Target, cytidylate kinase from a bacterium: MAQTIISVSREFGSGGHVMAEKIAKDHNLKFYDRHILDEIATENNMRVEVLEKYDEKPRNAFLSRRVGTFSNSTEEILAEMQFNFIRKKADSGESFVIVGRCAETVLSGHSGLISIFVVGDELTKIDRIKTVYNLDESDAIAKIRRHDKKRKQYHNRHSSFRWGDSRYYDVCINSSKLGLERTGAALESYIKERINQMK
Starting binder, a nanobody (both chains are numbered sequentially): QVQLVESGGGLVQAGGSLRLSCAASGFTSFIIAMAWYRQAPGKEREWVAAIDYDEGEPKYADSVKGRFTISRDNAKNTVYLQMNSLKPEDTAVYYCYVFNNRHYWGQGTQVTVSA

Backbone model:
């Protein structure tokens, strides 16, 4: 099978993450999401900070904890570590599924890339978020908007293409029309055709 | 057939701990979220904690934050509720809940916290 990399970006509450996990499982592919990549990047950053501290001079053990919050430069360092991890996996010939993290931009032009953006109907996302998080309608709306704003801001900082612009994804699909199971089946059919074409 | 099986309930003294588990079986599609609810005698069913398989981090009711931890088995459709520093006010029947385009409820497990 030719190298296959499936990037899934999505609106908050659209079900894109669970569909991406199923795609990875069905194709026996490694799966990466924000949580996994944040752990990898944070672990690597902590190791670098420990080694630098150790190399400079013996430290005062009772004063060795970090003070303050992450800076913009720290966030940029962690993002770059994640981008380098993604590039390294792609360069190694590994096939995988990745959710978010600007992966469709980072791997733009890669012959094995299939990029997907998942949207959902506003009312469907609101009803779901109300139920899952036990929120009233106004709080559910606010949660959806806040998370989408964060995703948009992160993406647009690292790409000249706007988050969710249909021109820059191979497939944009609304998960609300068929529900998650049947939308996933439609995506699977498209993915199979793309994989066949990569031969 | 869909089944939700709660376990781990029982009697415990205030300040003690219990761990509830809920095994979900018979689902042919993926689960979107799992949660715990509770109902004390004479009161309405109250949301306690949830884990969103799609979008995120565990969430907790204010009354249990810092004392209860929801977690999942990565390989299975099982969710846990670790309950620490239990109070008599936590006495209730605890219900497992699964969302999968439909709402599924377990039969409940009794938790009793004695003073």
């Amino acid at each position: 099978m030719a190298q296959t990399i499936i990037s899934v970006s999505r609106e908050f509450g659209s079900g894109g993450h669970v569909m991406a996990e199923k795609i990875a499982k069905d194709h026996n592919l490694k799966f990466y999401d924000r949580h996994i990549l944040d752990e990898i990047a944070t672990e690597n950053n902590m190791r670098v900070e420990v080694l630098e501290k150790y190399d400079e001079k013996p430290r005062n053990a009772f004063l060795s904890r970090r003070v303050g919050t992450f800076s913009n430069s720290t966030e940029e360092i962690l993002a770059e570590m994640q981008f380098n991890f993604i590039r390294k996996k792609a360069d190694s010939g590994e096939s995988f599924v990745i959710v978010g993290r600007c992966a469709e931009t980072v791997l733009s032009g890669h012959s094995g890339l299939i990029s997907i953006f998942v949207v959902g109907d506003e009312l469907t996302k609101i009803d779901r978020i109300k139920t899952v998080y036990n929120l009233d309608e106004s709080d559910a709306i606010a949660k959806i908007r806040r998370h989408d704003k964060k995703r948009k801001q992160y993406h647009n900082r690292h790409s000249s293409f706007r988050w969710g612009d249909s021109r820059y994804y191979d497939v944009c699909i609304n998960s609300s029309k068929l529900g998650l199971e049947r939308t996933g089946a439609a995506l699977e059919s498209y993915i199979k055709e793309r994989i066949n074409q990569m031969k | 057939q869909v089944q939700l099986v709660e376990s781990g309930g029982g009697l415990v003294q205030a300040g003690g701990s219990l761990r509830l588990s809920c095994a979900a079986s018979g689902f042919t599609s993926f689960i979107i979220a799992m949660a715990w609810y509770r109902q004390a005698p004479g009161k309405e069913r109250e949301w306690v904690a949830a884990i969103d398989y799609d979008e995120g981090e565990p969430k907790y009711a204010d009354s249990v934050k810092g004392r209860f931890t929801i977690s999942r088995d990565n390989a299975k459709n099982t969710v846990y509720l670790q309950m620490n520093s239990l109070k008599p006010e936590d006495t209730a029947v605890y219900y497992c809940y699964v969302f999968n385009n439909r709402h599924y409820w377990g039969q409940g497990t009794q938790v009793t916290v004695s003073a």
The structures and binding effects described here are all computed inferences; none has been observed in an experiment.

**Round 1: positions 54, 55 and 56**

Should p.Asp54Glu + p.Glu55Gly + p.Gly56Leu be adopted, the target is predicted to be held far more weakly. All three mutations lie in CDR2. In the parent sequence, the Asp54 side chain hydrogen-bonds to the backbone of target Gly15, His17 and Val18, where a loop runs into a helix. Glu55 pairs with target Arg151 and hydrogen-bonds to the backbone of Gly13. After the change, Glu54 turns to Arg10 and Arg151, Gly55 touches nothing steadily, and Leu56 rests on Phe12 and His147. The longer Glu54 probably cannot replace Asp54's backbone contacts, though the three effects are not separated. The parent sequence is unchanged.

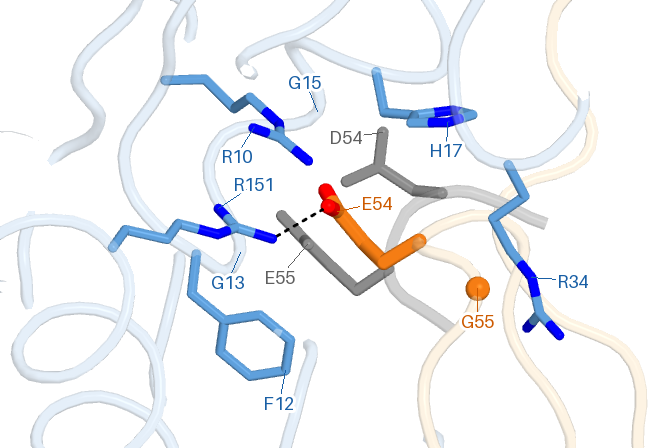
Binder mutations p.Asp54Glu and p.Glu55Gly, old side chains gray and new ones orange, near target Arg10, Phe12, Gly13, Gly15, His17 and Arg151 in blue. The close-ups each come from a single predicted structure, whose polar contacts are dashed; the description keeps to bonds found in a majority of the models.

**Round 2: positions 30, 50 and 56**

Carrying p.Phe30Leu + p.Ala50Glu + p.Gly56Ser, the modelled complex appears far less stable than that of the parent sequence. Phe30, in CDR1, lies against target Val18, Met19, Lys22 and Leu180. Ala50, in CDR2, makes only slight contact with Val132, and Gly56 has no steady partner. The model does not place the variant reliably, so its new contacts cannot be read. A plausible strain is the bulky, charged Glu50 arriving beside nonpolar Val132, but the round does not isolate it. The parent sequence stays as it is.

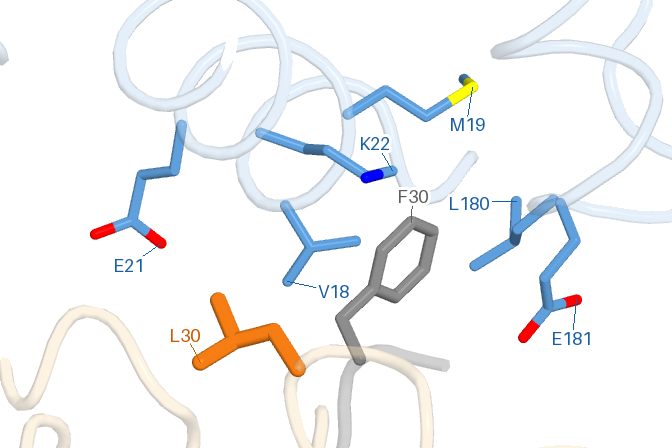
Binder mutation p.Phe30Leu, laid onto the earlier design's pose, near target Val18, Met19, Lys22 and Leu180.

**Round 3: positions 30, 56 and 58**

If the binder undergoes p.Phe30Ile + p.Gly56Ile + p.Pro58Thr, its complex with the target is predicted to form far more readily. Ile30 keeps the contacts of Phe30 with target Val18, Lys22 and Leu180, giving up only Met19. Ile56 reaches His17 and His35, where Gly56 had no side chain to offer. Residue 58 has no steady target contact before or after. In the framework, Tyr37 and Trp47 now hydrogen-bond to the backbone of Thr131 and Val132. The added nonpolar surface at position 56 may help, but the gain belongs to the set. All three mutations carry forward into the new parent sequence.

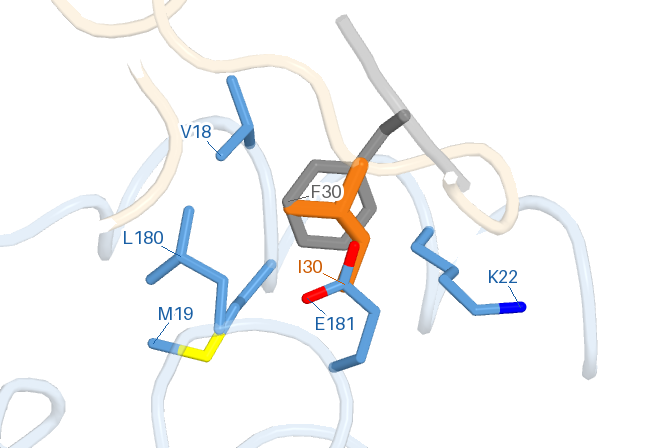
Binder mutation p.Phe30Ile near target Val18, Met19, Lys22 and Leu180.

**Round 4: position 103**

Affinity annotation (p.His103Arg): predicted to show roughly no departure from the parent sequence. His103, in CDR3, rests against target Asp127 on a helix, and Arg103 forms a salt bridge with that same residue. Tyr97 also gains a hydrogen bond to Thr131. Against this, binder Asp52 and Asp54 both lose their salt bridges with target Arg128. The new charge pair is perhaps offset by those losses. The mutation is not kept.

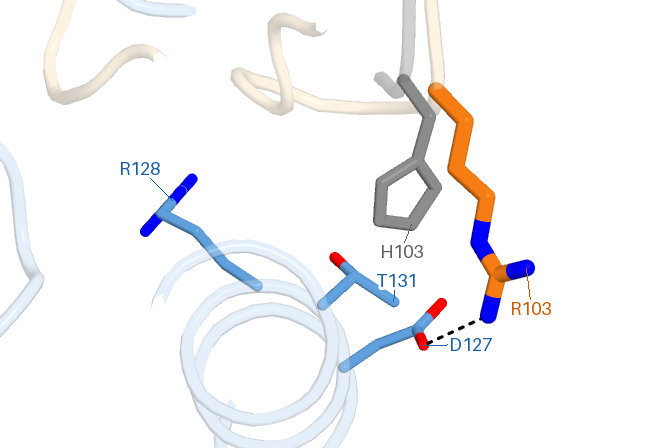
Binder mutation p.His103Arg near target Asp127, Arg128 and Thr131.

**Round 5: position 100**

p.Asn100Thr in the binder: likely about on par with the parent sequence, by prediction. Asn100, in CDR3, hydrogen-bonds to target Glu181, at the edge of the site; Thr100 has no steady contact. Nearby, Asn101 loses its contact with Gly179. Ile30 partly fills the gap, touching Glu181 and hydrogen-bonding to it through its own backbone. That exchange may explain why losing a polar contact costs so little. The parent sequence keeps Asn100.

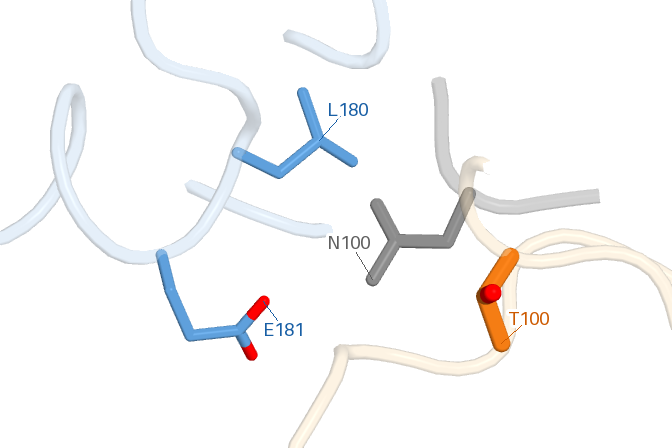
Binder mutation p.Asn100Thr near target Leu180 and Glu181.

**Round 6: positions 31, 54 and 101**

Should p.Ile31Pro + p.Asp54Leu + p.Asn101Ser be adopted, the target is predicted to be held much more weakly. Ile31 only grazes target Val18, and Asn101 sits against Gly179. Asp54 does much more: its side chain hydrogen-bonds to the backbone of Gly15, Gly16, His17 and Val18, and it pairs with Arg128. No dependable arrangement is predicted for the variant. Leu54 has neither the charge nor the polar atoms for Asp54's role, which is a likely part of the problem, although Pro31 and Ser101 may contribute. None of the three is carried forward.

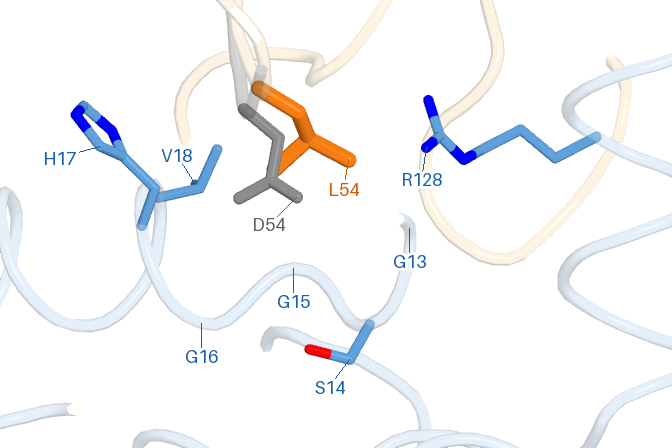
Binder mutation p.Asp54Leu near target Gly15, Gly16, His17, Val18 and Arg128.

**Round 7: positions 27, 50 and 99**

Carrying p.Phe27Gln + p.Ala50Ile + p.Phe99Gln, the modelled complex appears less stable than that of the parent sequence. Gln27 makes only a slight contact with target Glu181, where Phe27 had none. Gln99 still lies on Arg128, as Phe99 does. Ile50 covers both Val132 and Tyr133, yet neighboring Trp47 loses its contact with Tyr133 and its hydrogen bond to the backbone of Val132. The larger side chain at position 50 may be crowding Trp47, but the mutations are not tested apart. The parent sequence stands.

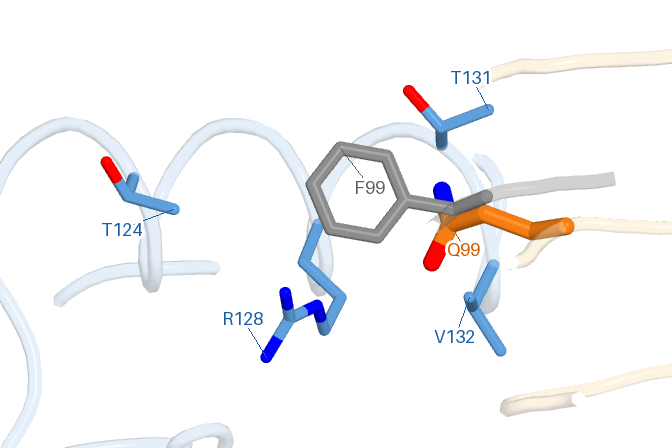
Binder mutation p.Phe99Gln near target Thr124, Arg128, Thr131 and Val132.

**Round 8: positions 35, 54 and 99**

If the binder undergoes p.Ala35Thr + p.Asp54Leu + p.Phe99Leu, its complex with the target is predicted to form far less readily. Ala35, at the end of CDR1, has only marginal contact with target Val132, while Phe99 rests on Arg128. Asp54 again stands to lose its salt bridge with Arg128 and its hydrogen bonds to the loop and helix backbone. Since the predicted pose is unreliable, the replacements' contacts remain unknown. Leucine's lack of polarity at position 54 is a reasonable suspect, not an isolated cause. The parent sequence is retained.

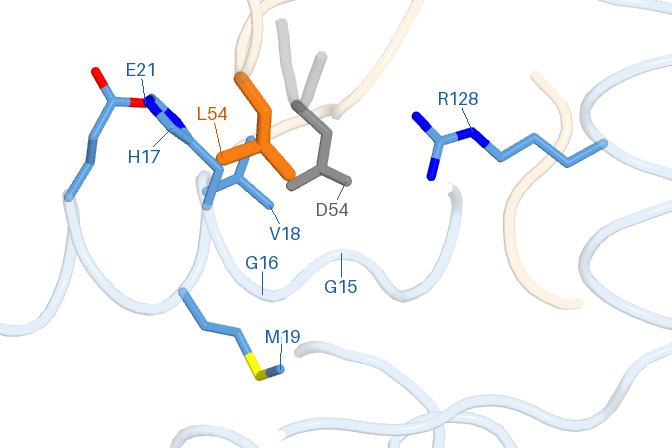
Binder mutation p.Asp54Leu, here alongside changes at 35 and 99 and laid onto the earlier design's pose, near target Gly15, Gly16, His17, Val18 and Arg128.

**Round 9: positions 29, 53 and 97**

Affinity annotation (p.Ser29Thr + p.Tyr53Arg + p.Tyr97Met): a predicted decline from the parent sequence. Residue 29 shifts its faint contact from target Lys22 to Glu181. Arg53 lingers near His17, Val18 and Glu21 much as Tyr53 does, with no salt bridge seen. In CDR3, Tyr97 lies against Thr131 and Val132, but Met97 has only a light touch on Thr131. Tyr37 and Trp47 also lose their backbone hydrogen bonds there. Losing the broad aromatic ring at position 97 may loosen this patch, though the other two mutations came with it. The parent sequence does not change.

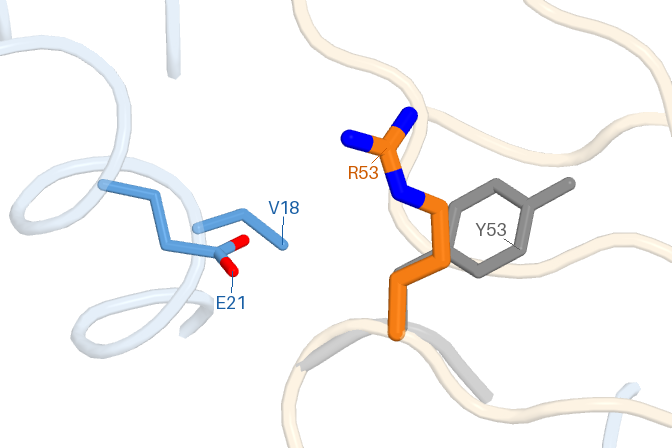
Binder mutation p.Tyr53Arg near target Val18 and Glu21.

**Round 10: positions 28, 52 and 101**

p.Thr28Arg + p.Asp52Trp + p.Asn101Leu in the binder: likely a far poorer binder than the parent sequence, by prediction. Thr28 makes slight contact with target Lys22 and Glu181, and Asn101 sits on Gly179. Asp52, in CDR2, is more deeply involved, with a salt bridge to Arg128 and a hydrogen bond to Tyr133. The variant has no trustworthy modelled pose. Trp52 is large and uncharged, so it cannot form the salt bridge; that may matter most, but the set cannot prove it. All three mutations are dropped.

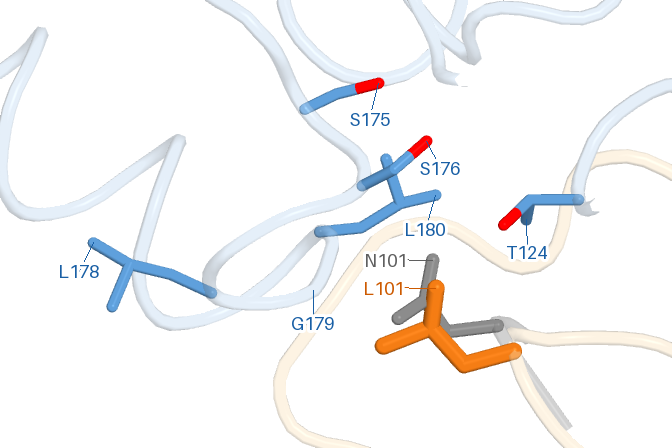
Binder mutation p.Asn101Leu, laid onto the earlier design's pose, near target Gly179 and Leu180.

**Round 11: positions 57, 97 and 103**

Should p.Glu57Val + p.Tyr97Gly + p.His103Tyr be adopted, the target is predicted to be held more weakly. Glu57, in CDR2, pairs with target Lys143 and hydrogen-bonds to Tyr133; Val57 keeps only nonpolar contact with Tyr133. Gly97 gives up Tyr97's contacts with Thr131 and Val132. Tyr103 moves from Asp127 to Thr131. The lost charge pair and the missing side chain at 97 both fit the decline, but their shares cannot be told apart. The parent sequence goes on unaltered.

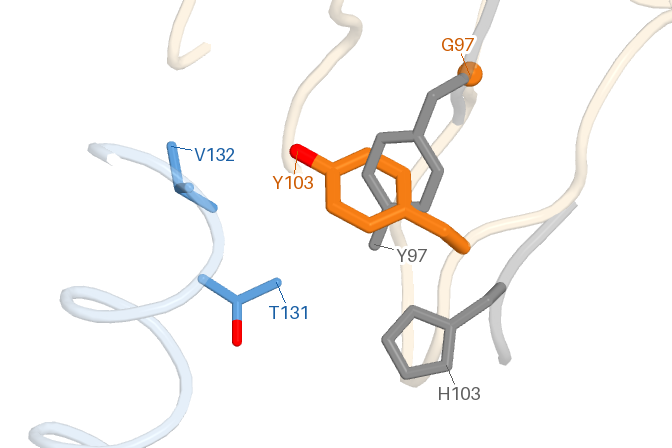
Binder mutations p.His103Tyr and p.Tyr97Gly, with the old binder laid onto the new pose, near target Thr131 and Val132.

**Round 12: position 50**

Carrying p.Ala50Leu, the modelled complex appears less stable than that of the parent sequence. Ala50 rests on target Val132, and Leu50 extends that contact to Tyr133. The wider reach comes with losses: Trp47 no longer touches Tyr133, and Asp52 and Asp54 lose their salt bridges with Arg128. With only one residue altered, the result suggests that extra bulk here displaces better contacts nearby. Ala50 remains in the parent sequence.

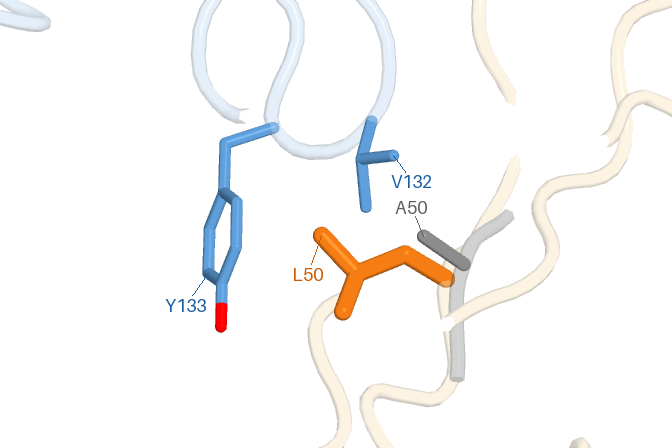
Binder mutation p.Ala50Leu near target Val132 and Tyr133.

**Round 13: position 52**

If the binder undergoes p.Asp52Arg, its complex with the target is predicted to form far less readily. Asp52 forms a salt bridge with target Arg128 and hydrogen-bonds to Tyr133. The variant cannot be placed with confidence, so no replacement contacts can be described. The likely reason is charge: arginine puts a positive group where the target already presents one. This single change ties the large predicted loss to position 52. Asp52 is kept.

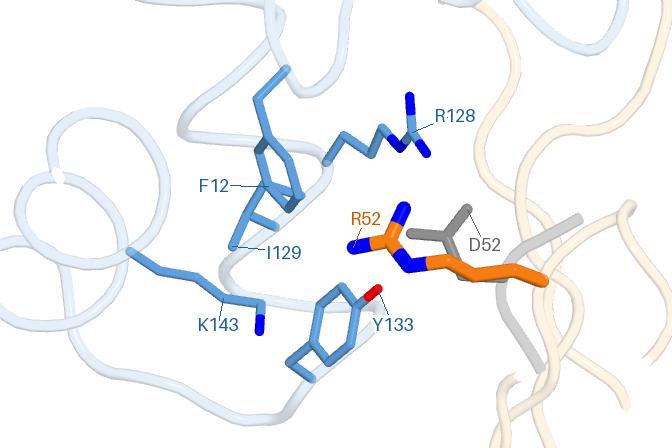
Binder mutation p.Asp52Arg, laid onto the earlier design's pose, near target Arg128 and Tyr133.

**Round 14: position 99**

Affinity annotation (p.Phe99Glu): predicted to show roughly no departure from the parent sequence. Phe99, in CDR3, lies against target Arg128. Glu99 also touches Val132 and forms a salt bridge with Arg128, but the salt bridges from Asp52 and Asp54 to that arginine disappear. One acid may simply be taking over from the others, leaving little net gain. Phe99 stays in the parent sequence.

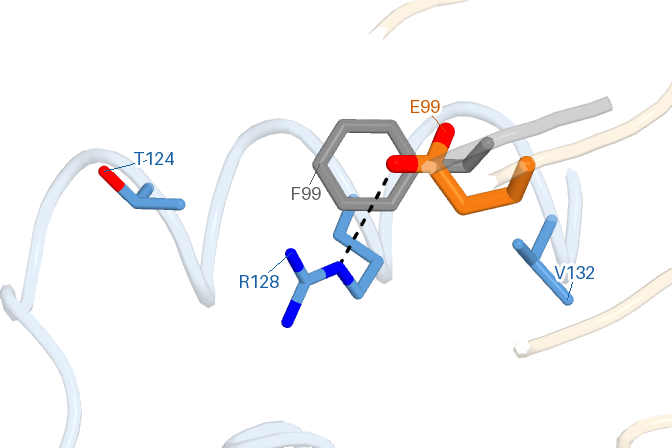
Binder mutation p.Phe99Glu near target Arg128 and Val132.

**Round 15: position 99**

p.Phe99Tyr in the binder: likely a better binder than the parent sequence, by prediction. Tyr99 keeps the contact with target Arg128 and adds one with Val132, while Asp54 now also rests against Arg128. Unlike glutamate, tyrosine brings no negative charge, and the acids' salt bridges with Arg128 are not lost. Keeping an aromatic ring while adding a polar group may suit this mixed surface, though no hydrogen bond from Tyr99 is seen. The mutation joins the three from round 3 in the new parent sequence.

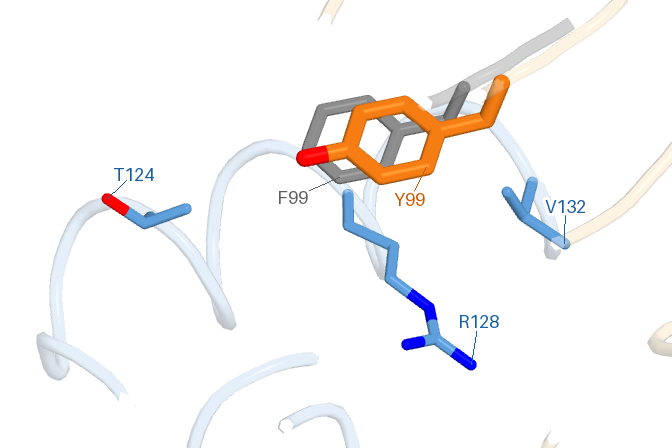
Binder mutation p.Phe99Tyr near target Arg128 and Val132.

**Round 16: position 103**

Should p.His103Phe be adopted, the target is predicted to be held more weakly. His103 hydrogen-bonds to target Asp127 and touches Thr131; Phe103 keeps only Thr131. Ile30 gains contacts with Met19, Leu180 and Glu181, but Tyr37 and Trp47 lose their backbone hydrogen bonds to Thr131 and Val132. Phenylalanine has no polar group to offer Asp127, which may account for the decline. His103 is retained.

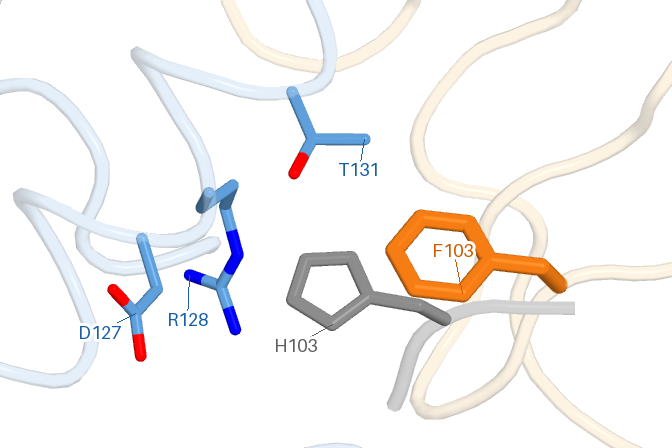
Binder mutation p.His103Phe near target Asp127, Arg128 and Thr131.

**The best design**

The best design carries p.Phe30Ile + p.Gly56Ile + p.Pro58Thr + p.Phe99Tyr and is predicted to bind far better than the starting binder.

Final binder: QVQLVESGGGLVQAGGSLRLSCAASGFTSIIIAMAWYRQAPGKEREWVAAIDYDEIETKYADSVKGRFTISRDNAKNTVYLQMNSLKPEDTAVYYCYVYNNRHYWGQGTQVTVSA

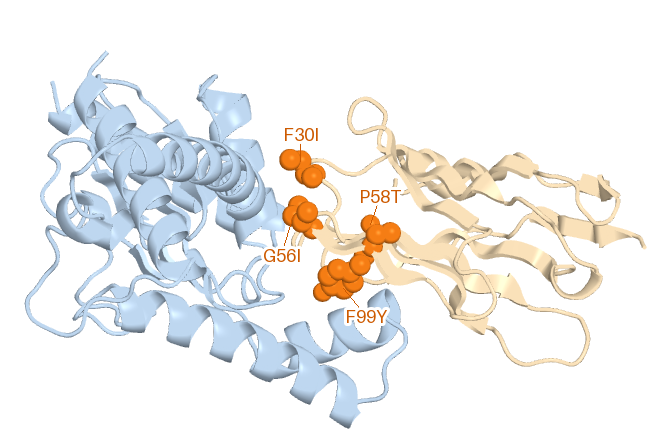
The whole final complex, target pale blue and binder pale orange, with the side chains that differ from the starting binder as orange spheres.

**What this target wants from a binder**

The predictions favor an acidic CDR2 facing a largely basic surface. Asp52 serves target Arg128 and Tyr133, and replacing it with arginine alone is predicted to be very costly. Asp54 holds the backbone around Gly15, His17 and Val18; glutamate and leucine there appear only in sets that fare far worse. Glu55, facing Gly13 and Arg151, and Glu57, facing Tyr133 and Lys143, also look worth keeping, though neither is tested alone.

Between these acids, position 50 favors a small side chain. Leucine alone is predicted to weaken binding, and the sets with isoleucine or glutamate also decline. Isoleucine at positions 30 and 56 belongs to the strongly favored set, where it meets Val18, Lys22 and Leu180 at one end and His17 and His35 at the other. Their separate shares are unknown, as is that of Thr58, which touches nothing steadily.

In CDR3, position 99 favors tyrosine against Arg128 and Val132; glutamate is about neutral against phenylalanine. Position 103 favors a side chain that can engage Asp127: histidine and arginine come out about level, while phenylalanine is predicted to be worse. Tyr97 appears useful against Thr131 and Val132, with its replacements tested only in sets. Position 100 seems tolerant, since threonine is nearly neutral.

What to avoid, on these predictions, is positive charge at position 52, extra bulk at position 50 and a purely nonpolar ring at position 103.